# Editing a minibinder against a DUF1440 domain-containing protein

The target was a DUF1440 domain-containing protein from Burkholderiales.

Target sequence: MHPYLKDIVSGSLAGGLSMLVLALRGRAEKGSAVAPLNAPSHWLHGERALRQTRPSWRYTATGALIHHASALMWGGIFNRLIGKRGPATHPAKLAAGAAVMTAVAALVDFKMVPERLTPGFQHHLSRKSLVLTYGAFAAGLALAAMATRAQASRDGKTVQ

Starting binder: NLLRVKRLHNLTQIVFLDIVAQDVEKYMKRKDDDDDDDDDDDDDDDDDDPDDQYDFLKFLQAEAAEVLKALERVEEAIEAEQ

Structure prediction before any mutation:
Amino acid sequence: MHPYLKDIVSGSLAGGLSMLVLALRGRAEKGSAVAPLNAPSHWLHGERALRQTRPSWRYTATGALIHHASALMWGGIFNRLIGKRGPATHPAKLAAGAAVMTAVAALVDFKMVPERLTPGFQHHLSRKSLVLTYGAFAAGLALAAMATRAQASRDGKTVQ
Amino acid sequence: NLLRVKRLHNLTQIVFLDIVAQDVEKYMKRKDDDDDDDDDDDDDDDDDDPDDQYDFLKFLQAEAAEVLKALERVEEAIEAEQ
Repeated sequence: MHPYLKDIVSGSLAGGLSMLVLALRGRAEKGSAVAPLNAPSHWLHGERALRQTRPSWRYTATGALIHHASALMWGGIFNRLIGKRGPATHPAKLAAGAAVMTAVAALVDFKMVPERLTPGFQHHLSRKSLVLTYGAFAAGLALAAMATRAQASRDGKTVQ
Repeated sequence: NLLRVKRLHNLTQIVFLDIVAQDVEKYMKRKDDDDDDDDDDDDDDDDDDPDDQYDFLKFLQAEAAEVLKALERVEEAIEAEQ
């Protein structure tokens, strides 16, 4: 009924889970949970943002906002592609779609965009941490898709 | 189901906000301990205003409180559904 509400659910869960992993891995690898969160603000603040390991309104809030906006964009794209398949879509297909969408997002983020538009946190985190971050993103997309599909199916069955 | 996704999201947000708040407190404590006369001759990239850090900490704490209230509503909705 409200299709952009599905986008918010998908983007927020995927963004939230991945942002938590970023913070946890930043603490584990660099001693600063906010360093990976500051990095996306380099879109606005340049290389200075990539050096910031302290929390701040300028870098931390901006970086979190950019990350969340990107997550909403990818969640919206994902919902447009998978949402047309109907409520009977098998959960494994939803998970596979989420994994593919996440791989595309990673390819775009790290290989296709100019360096200025990369997330930036690849400069702080190991490849293992990046895989974990994008895995959490994919899990968020998949879980949101499964939950919204289950809700639609239950609504259909209760209508007599 | 959708309520359990909302619960997971709220739980994730609470943990995330707590982690960031811990970093704010850590750097505020480090700043207080760093009152010796070290030569700050680099172009310090941030204006190190303690009031800004305190305001950021209060914002994080307020957001965590709002998320906790949202979590309570989601848990009540889950119980009512069952």

All structures and binding effects described here came from computation, not from measurement.

## Proline at position 2

With proline in place of the binder's Leu2, predicted binding got much worse. Leu2, near the start of the first helix, had rested against the target's Val9, and the variant could not be placed reliably. Proline's short ring may have failed to supply that hydrophobic contact.

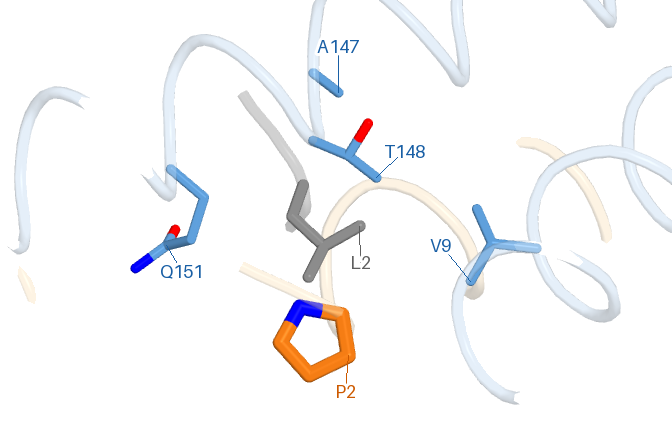
Proline (orange) in place of Leu2 (gray), overlaid on the earlier pose near the target's Val9 and Ala147 (blue). Each close-up shows one of several predicted models, with close polar atoms joined by dashes; only those that persist from model to model count as bonds in the text.

## Arginine at 9, phenylalanine at 15, serine at 81

The variant with arginine in place of His9, phenylalanine in place of Val15 and serine in place of Glu81 was predicted to bind far less tightly than the running best. His9 had touched the target's Ser12 and Val15 its Leu20, while Glu81 had no lasting contact. Larger side chains may have crowded the first helix's binding face, but no dependable pose emerged to show this.

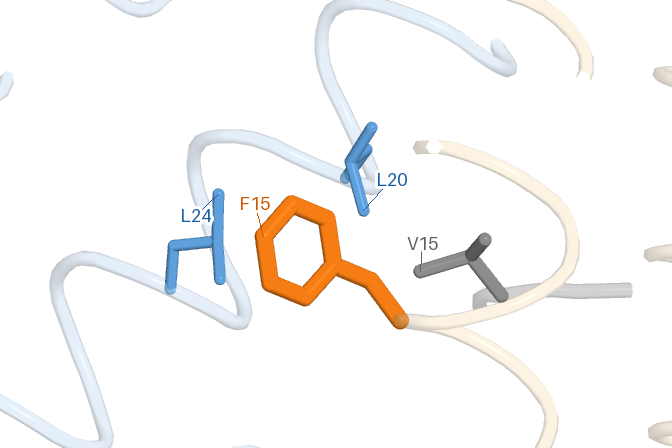
Phenylalanine in place of Val15, beside the target's Leu20 and Leu24.

## Asparagine at 9, lysine at 19, tyrosine at 24, alanine at 56

Asparagine in place of His9, lysine in place of Ile19, tyrosine in place of Val24 and alanine in place of Phe56 brought a predicted loss of binding. The original residues had met the target's Ser12, Leu24, Pro55 and the stretch from Pro55 to Thr60, respectively. The new pose was uncertain. A charge beside the target's Leu24 and the missing Phe56 ring were both plausible costs.

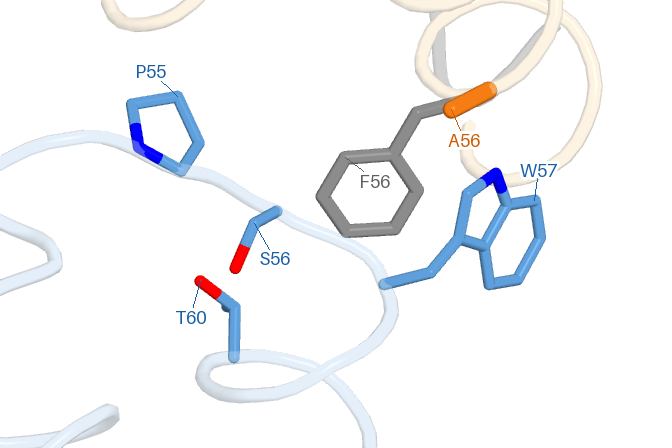
Alanine in place of Phe56, overlaid on the earlier pose near the target's Pro55, Trp57 and Thr60.

## Alanine at 8, isoleucine at 16, leucine at 19, phenylalanine at 27

Next came alanine in place of Leu8, isoleucine in place of Phe16, leucine in place of Ile19 and phenylalanine in place of Tyr27, and the binder was modelled as about as tight as the running best. Ala8 only grazed the target's Leu13, and Ile16 kept its Met19 and Leu20 but lost Ala23 and Leu37. Leu19 picked up the target's Ala23 and a backbone hydrogen bond with its Arg27. Phe27 traded a hydrogen bond to the target's Thr53 for packing. Gains and losses may have cancelled, and the edits were not kept.

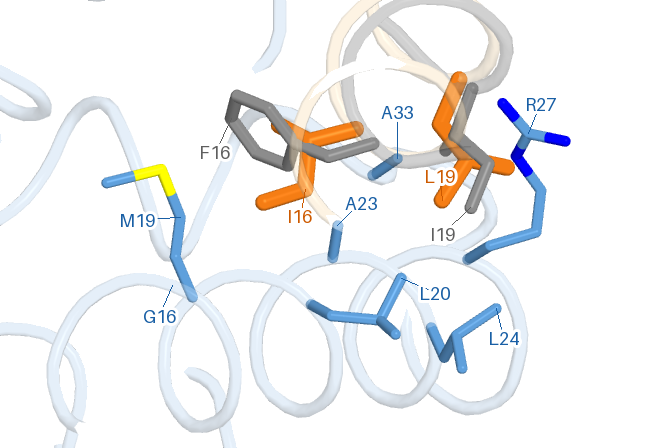
Leucine in place of Ile19 and isoleucine in place of Phe16, near the target's Met19, Leu20, Ala23 and Leu24.

## Alanine at 67

The binding prediction for alanine in place of Val67 was a gain, and this design became the running best. Neither side chain, in the third helix, touched the target consistently, so contacts did not explain it. Alanine favors helices more than valine does and may have steadied the fold.

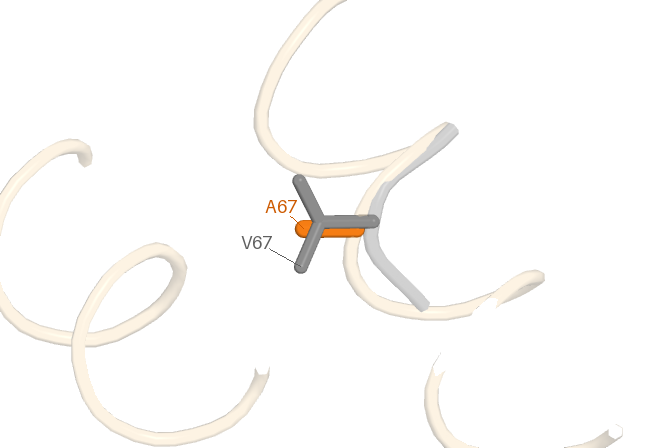
Alanine in place of Val67, with no target residue near enough to draw.

## Serine at 1, glutamate at 22, alanine at 76

With serine in place of Asn1, glutamate in place of Gln22 and alanine in place of Glu76, predicted binding got better, and all three were carried forward. Position 22 went from a hydrogen bond to a salt bridge with the target's Arg27, which gave up its bridge to the binder's Asp23. Position 1 still only brushed the target's Ala147, and position 76 had no regular partner. The new charge pair may have helped, but it was not tested alone.

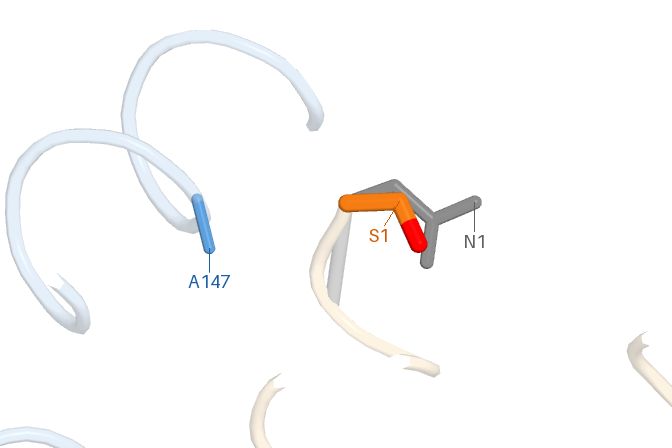
Serine in place of Asn1, near the target's Ala147.

## Isoleucine at 2, lysine at 22, histidine at 47

The variant with isoleucine in place of Leu2, lysine in place of Glu22 and histidine in place of Asp47 was computed to bind about as tightly as the running best, which stayed. Salt bridges from the binder's Glu22 to the target's Arg27, and from its Asp45 and Asp47 to the target's Arg58, disappeared. However, Ile2 reached the target's Met1 and Ala147 as well as Val9, and the binder's Asp46 hydrogen-bonded to the target's Tyr59. The bridges therefore seemed replaceable.

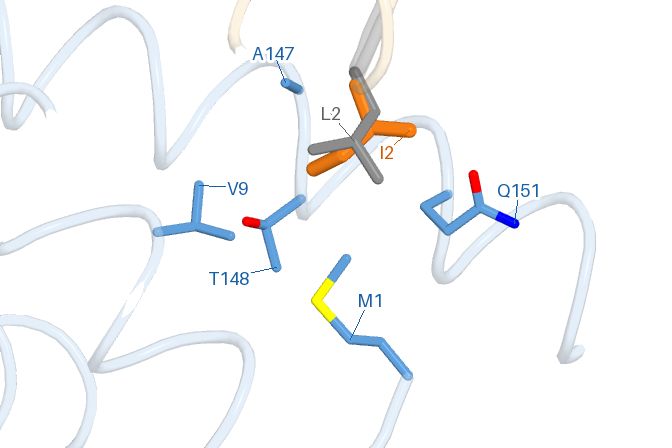
Isoleucine in place of Leu2, near the target's Met1, Val9 and Ala147.

## Glutamine at 27

Glutamine in place of Tyr27 made no real change to predicted binding and was not adopted here. Like tyrosine, it lay against the target's Arg54 and Pro55, suggesting that this site needed no aromatic ring. Elsewhere, the binder's Lys26 lost a hydrogen bond to the target's Gly31 backbone.

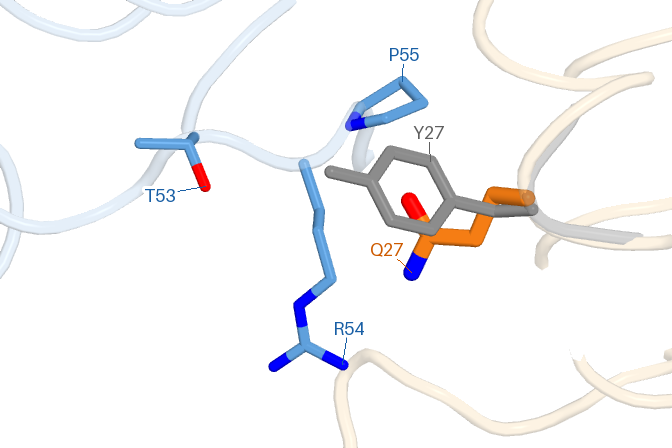
Glutamine in place of Tyr27, beside the target's Arg54 and Pro55.

## Glutamate at 23, glutamine at 27, valine at 47, proline at 48

Glutamate in place of Asp23, glutamine in place of Tyr27, valine in place of Asp47 and proline in place of Asp48 gave a binder predicted to be tighter, and it became the running best. The longer Glu23 gave up hydrogen bonds to the backbone of the target's Ala33 and Val34 but extended its packing to Pro55. Gln27 now hydrogen-bonded to the target's Arg54.

In the binder's acidic loop, salt bridges to the target's Arg54 and Arg58 were lost, while Pro48 settled against its Arg54 and Ser56. The binder's Asp46 gained a salt bridge to the target's Arg48 and a hydrogen bond to its Tyr59. Since Gln27 alone had been neutral, the gain probably needed at least one of the other edits.

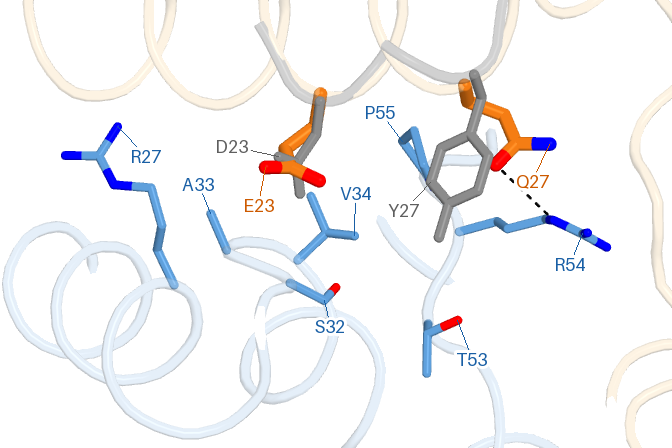
Glutamate in place of Asp23 and glutamine in place of Tyr27, near the target's Ala33, Val34, Arg54 and Pro55.

## Tyrosine at 2, alanine at 46 and 48, leucine at 59

The prediction for tyrosine in place of Leu2, alanine in place of both Asp46 and Pro48, and leucine in place of Phe59 was a large loss of binding. Tyr2 left the target's Met1 and Val9 for its Gln151. The alanines gave up the loop's hold on the target's Arg48, Tyr59 and Ser56, although Leu59 still met its Trp57. Weakening two separate patches together may explain the size of the drop.

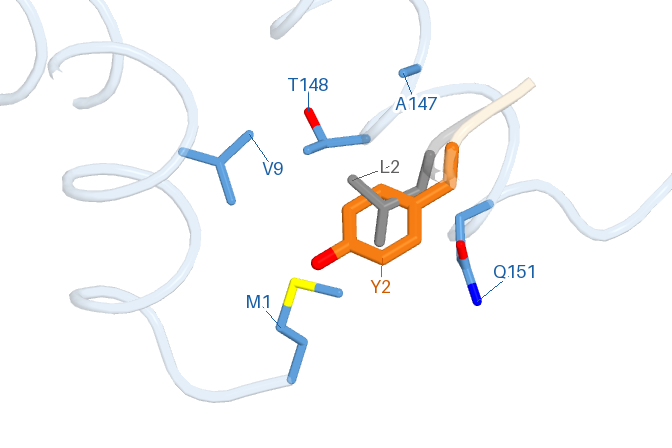
Tyrosine in place of Leu2, near the target's Met1, Val9 and Gln151.

## Leucine at 24, alanine at 26, asparagine at 53

With leucine in place of Val24, alanine in place of Lys26 and asparagine in place of Gln53, modelled binding got worse. Leu24 still touched the target's Pro55, and Lys26 had had little contact to lose. The shorter Asn53 missed glutamine's hydrogen bond to that proline's backbone, and the binder's Gln27 lost its hydrogen bond to the target's Arg54. New contacts from the binder's Glu23 apparently did not compensate.

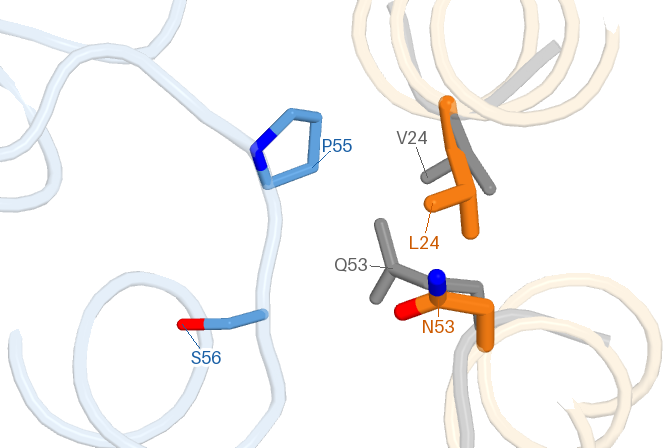
Leucine in place of Val24 and asparagine in place of Gln53, beside the target's Pro55 and Ser56.

## Leucine at 16

The variant with leucine in place of Phe16 was expected to bind about as tightly as the running best, which stayed. Phenylalanine had spanned the target's Met19, Leu20, Ala23 and Leu37, whereas leucine reached only Met19. As with isoleucine earlier, a smaller hydrophobic side chain seemed sufficient.

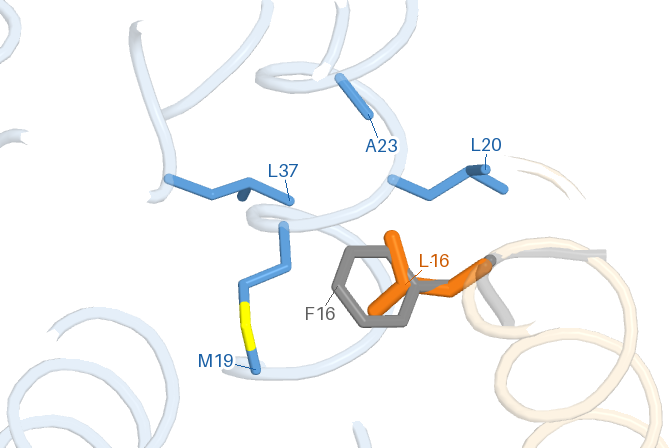
Leucine in place of Phe16, near the target's Met19, Leu20, Ala23 and Leu37.

## Leucine at 19, proline at 22, glycine at 81

Leucine in place of Ile19, proline in place of Glu22 and glycine in place of Glu81 led to a steep predicted loss of binding. Ile19 had touched the target's Leu24 and Glu22 had paired with its Arg27, but the variant had no trustworthy pose. Leu19 and a missing salt bridge had each been tolerated in earlier combinations, so proline disrupting the first helix was the likeliest explanation.

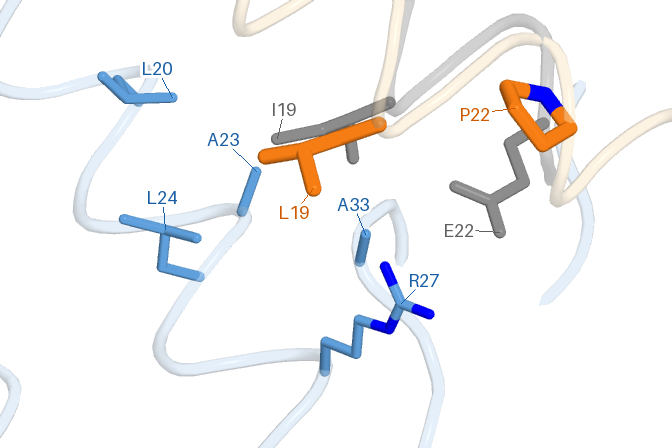
Leucine in place of Ile19 and proline in place of Glu22, near the target's Leu24 and Arg27.

## Glutamate at 16, leucine at 44, isoleucine at 56, aspartate at 81

Glutamate in place of Phe16, leucine in place of Asp44, isoleucine in place of Phe56 and aspartate in place of Glu81 gave a binder computed to be far looser than the running best. Its position on the target was unresolved. Asp44 had contacted the target's Arg51 and Gln52, and both phenylalanines had covered broad patches. Burying a charge by the target's Met19 and Leu20 was probably costly, though no edit was isolated.

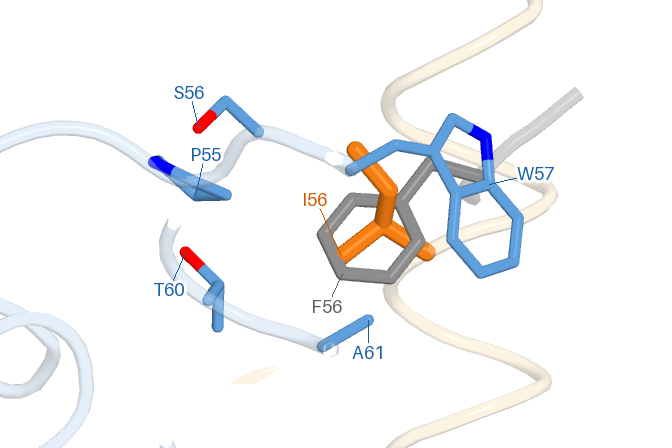
Isoleucine in place of Phe56, near the target's Pro55, Trp57, Thr60 and Ala61.

## Serine at 55

The prediction for serine in place of Asp55 was essentially no change in binding, and the edit was not kept. Serine hydrogen-bonded to the target's Trp57, which aspartate had only skimmed, but the binder's Gln53 lost its bond to the target's Pro55 backbone. One bond may have offset the other.

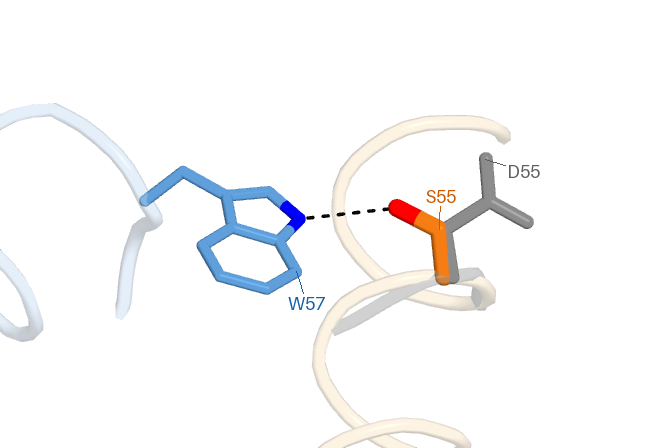
Serine in place of Asp55, beside the target's Trp57.

## Tryptophan at 45, tyrosine at 56, tryptophan at 81

With tryptophan in place of Asp45, tyrosine in place of Phe56 and tryptophan in place of Glu81, predicted binding got much worse. Of the original residues, only Phe56 had held steady contact with the target. Tyrosine's hydroxyl may have fitted poorly there, or tryptophan may have disturbed the loop, but without a reliable pose the cause remained open.

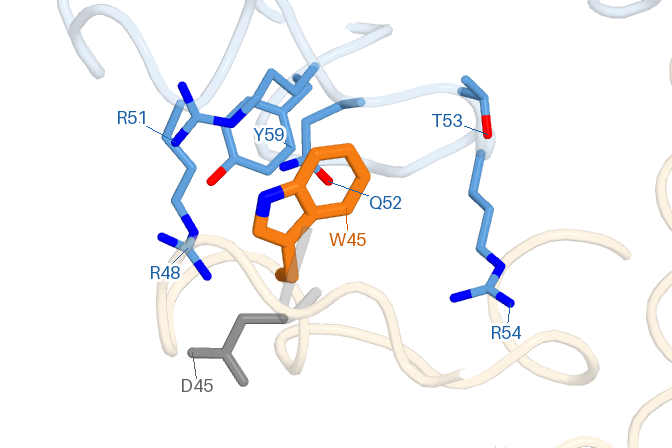
Tryptophan in place of Asp45, overlaid on the earlier pose near the target's Arg48, Arg51, Arg54 and Tyr59.

## The best design and what the target favored

The best design carried Ser1, Glu22, Glu23, Gln27, Val47, Pro48, Ala67 and Ala76. It was predicted to bind far better than the start, with a confidently modelled interface.

Final binder: SLLRVKRLHNLTQIVFLDIVAEEVEKQMKRKDDDDDDDDDDDDDDDVPDPDDQYDFLKFLQAEAAEALKALERVEAAIEAEQ

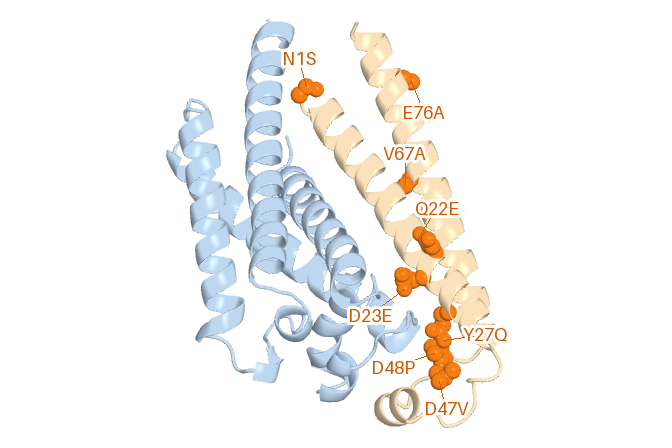
The final complex, with the target pale blue, the binder pale orange and side chains that differ from the start as orange spheres.

The predictions favored an unbroken first helix, with Leu2, Val5, Leu8, Thr12, Val15, Phe16 and Ile19 lining the target's hydrophobic surface around Val9, Leu13, Met19, Leu20 and Leu24. Aliphatic substitutes were tolerated at binder positions 2, 8, 16 and 19.

Around the target's Arg54, Pro55 and Trp57, they favored packing from the binder's Val24, Pro48, Phe56 and Phe59, with hydrogen bonds from its Gln27 and Gln53. Acidic side chains at binder positions 22, 41 and 46 suited the target's Arg27, Arg54 and Arg48, respectively, though not every salt bridge was needed.

They argued against proline at binder position 2 or 22, charge at 16 or 19, replacing Phe56 and stripping the loop contacts at 46 and 48. Of these warnings, only proline at position 2 was tested on its own.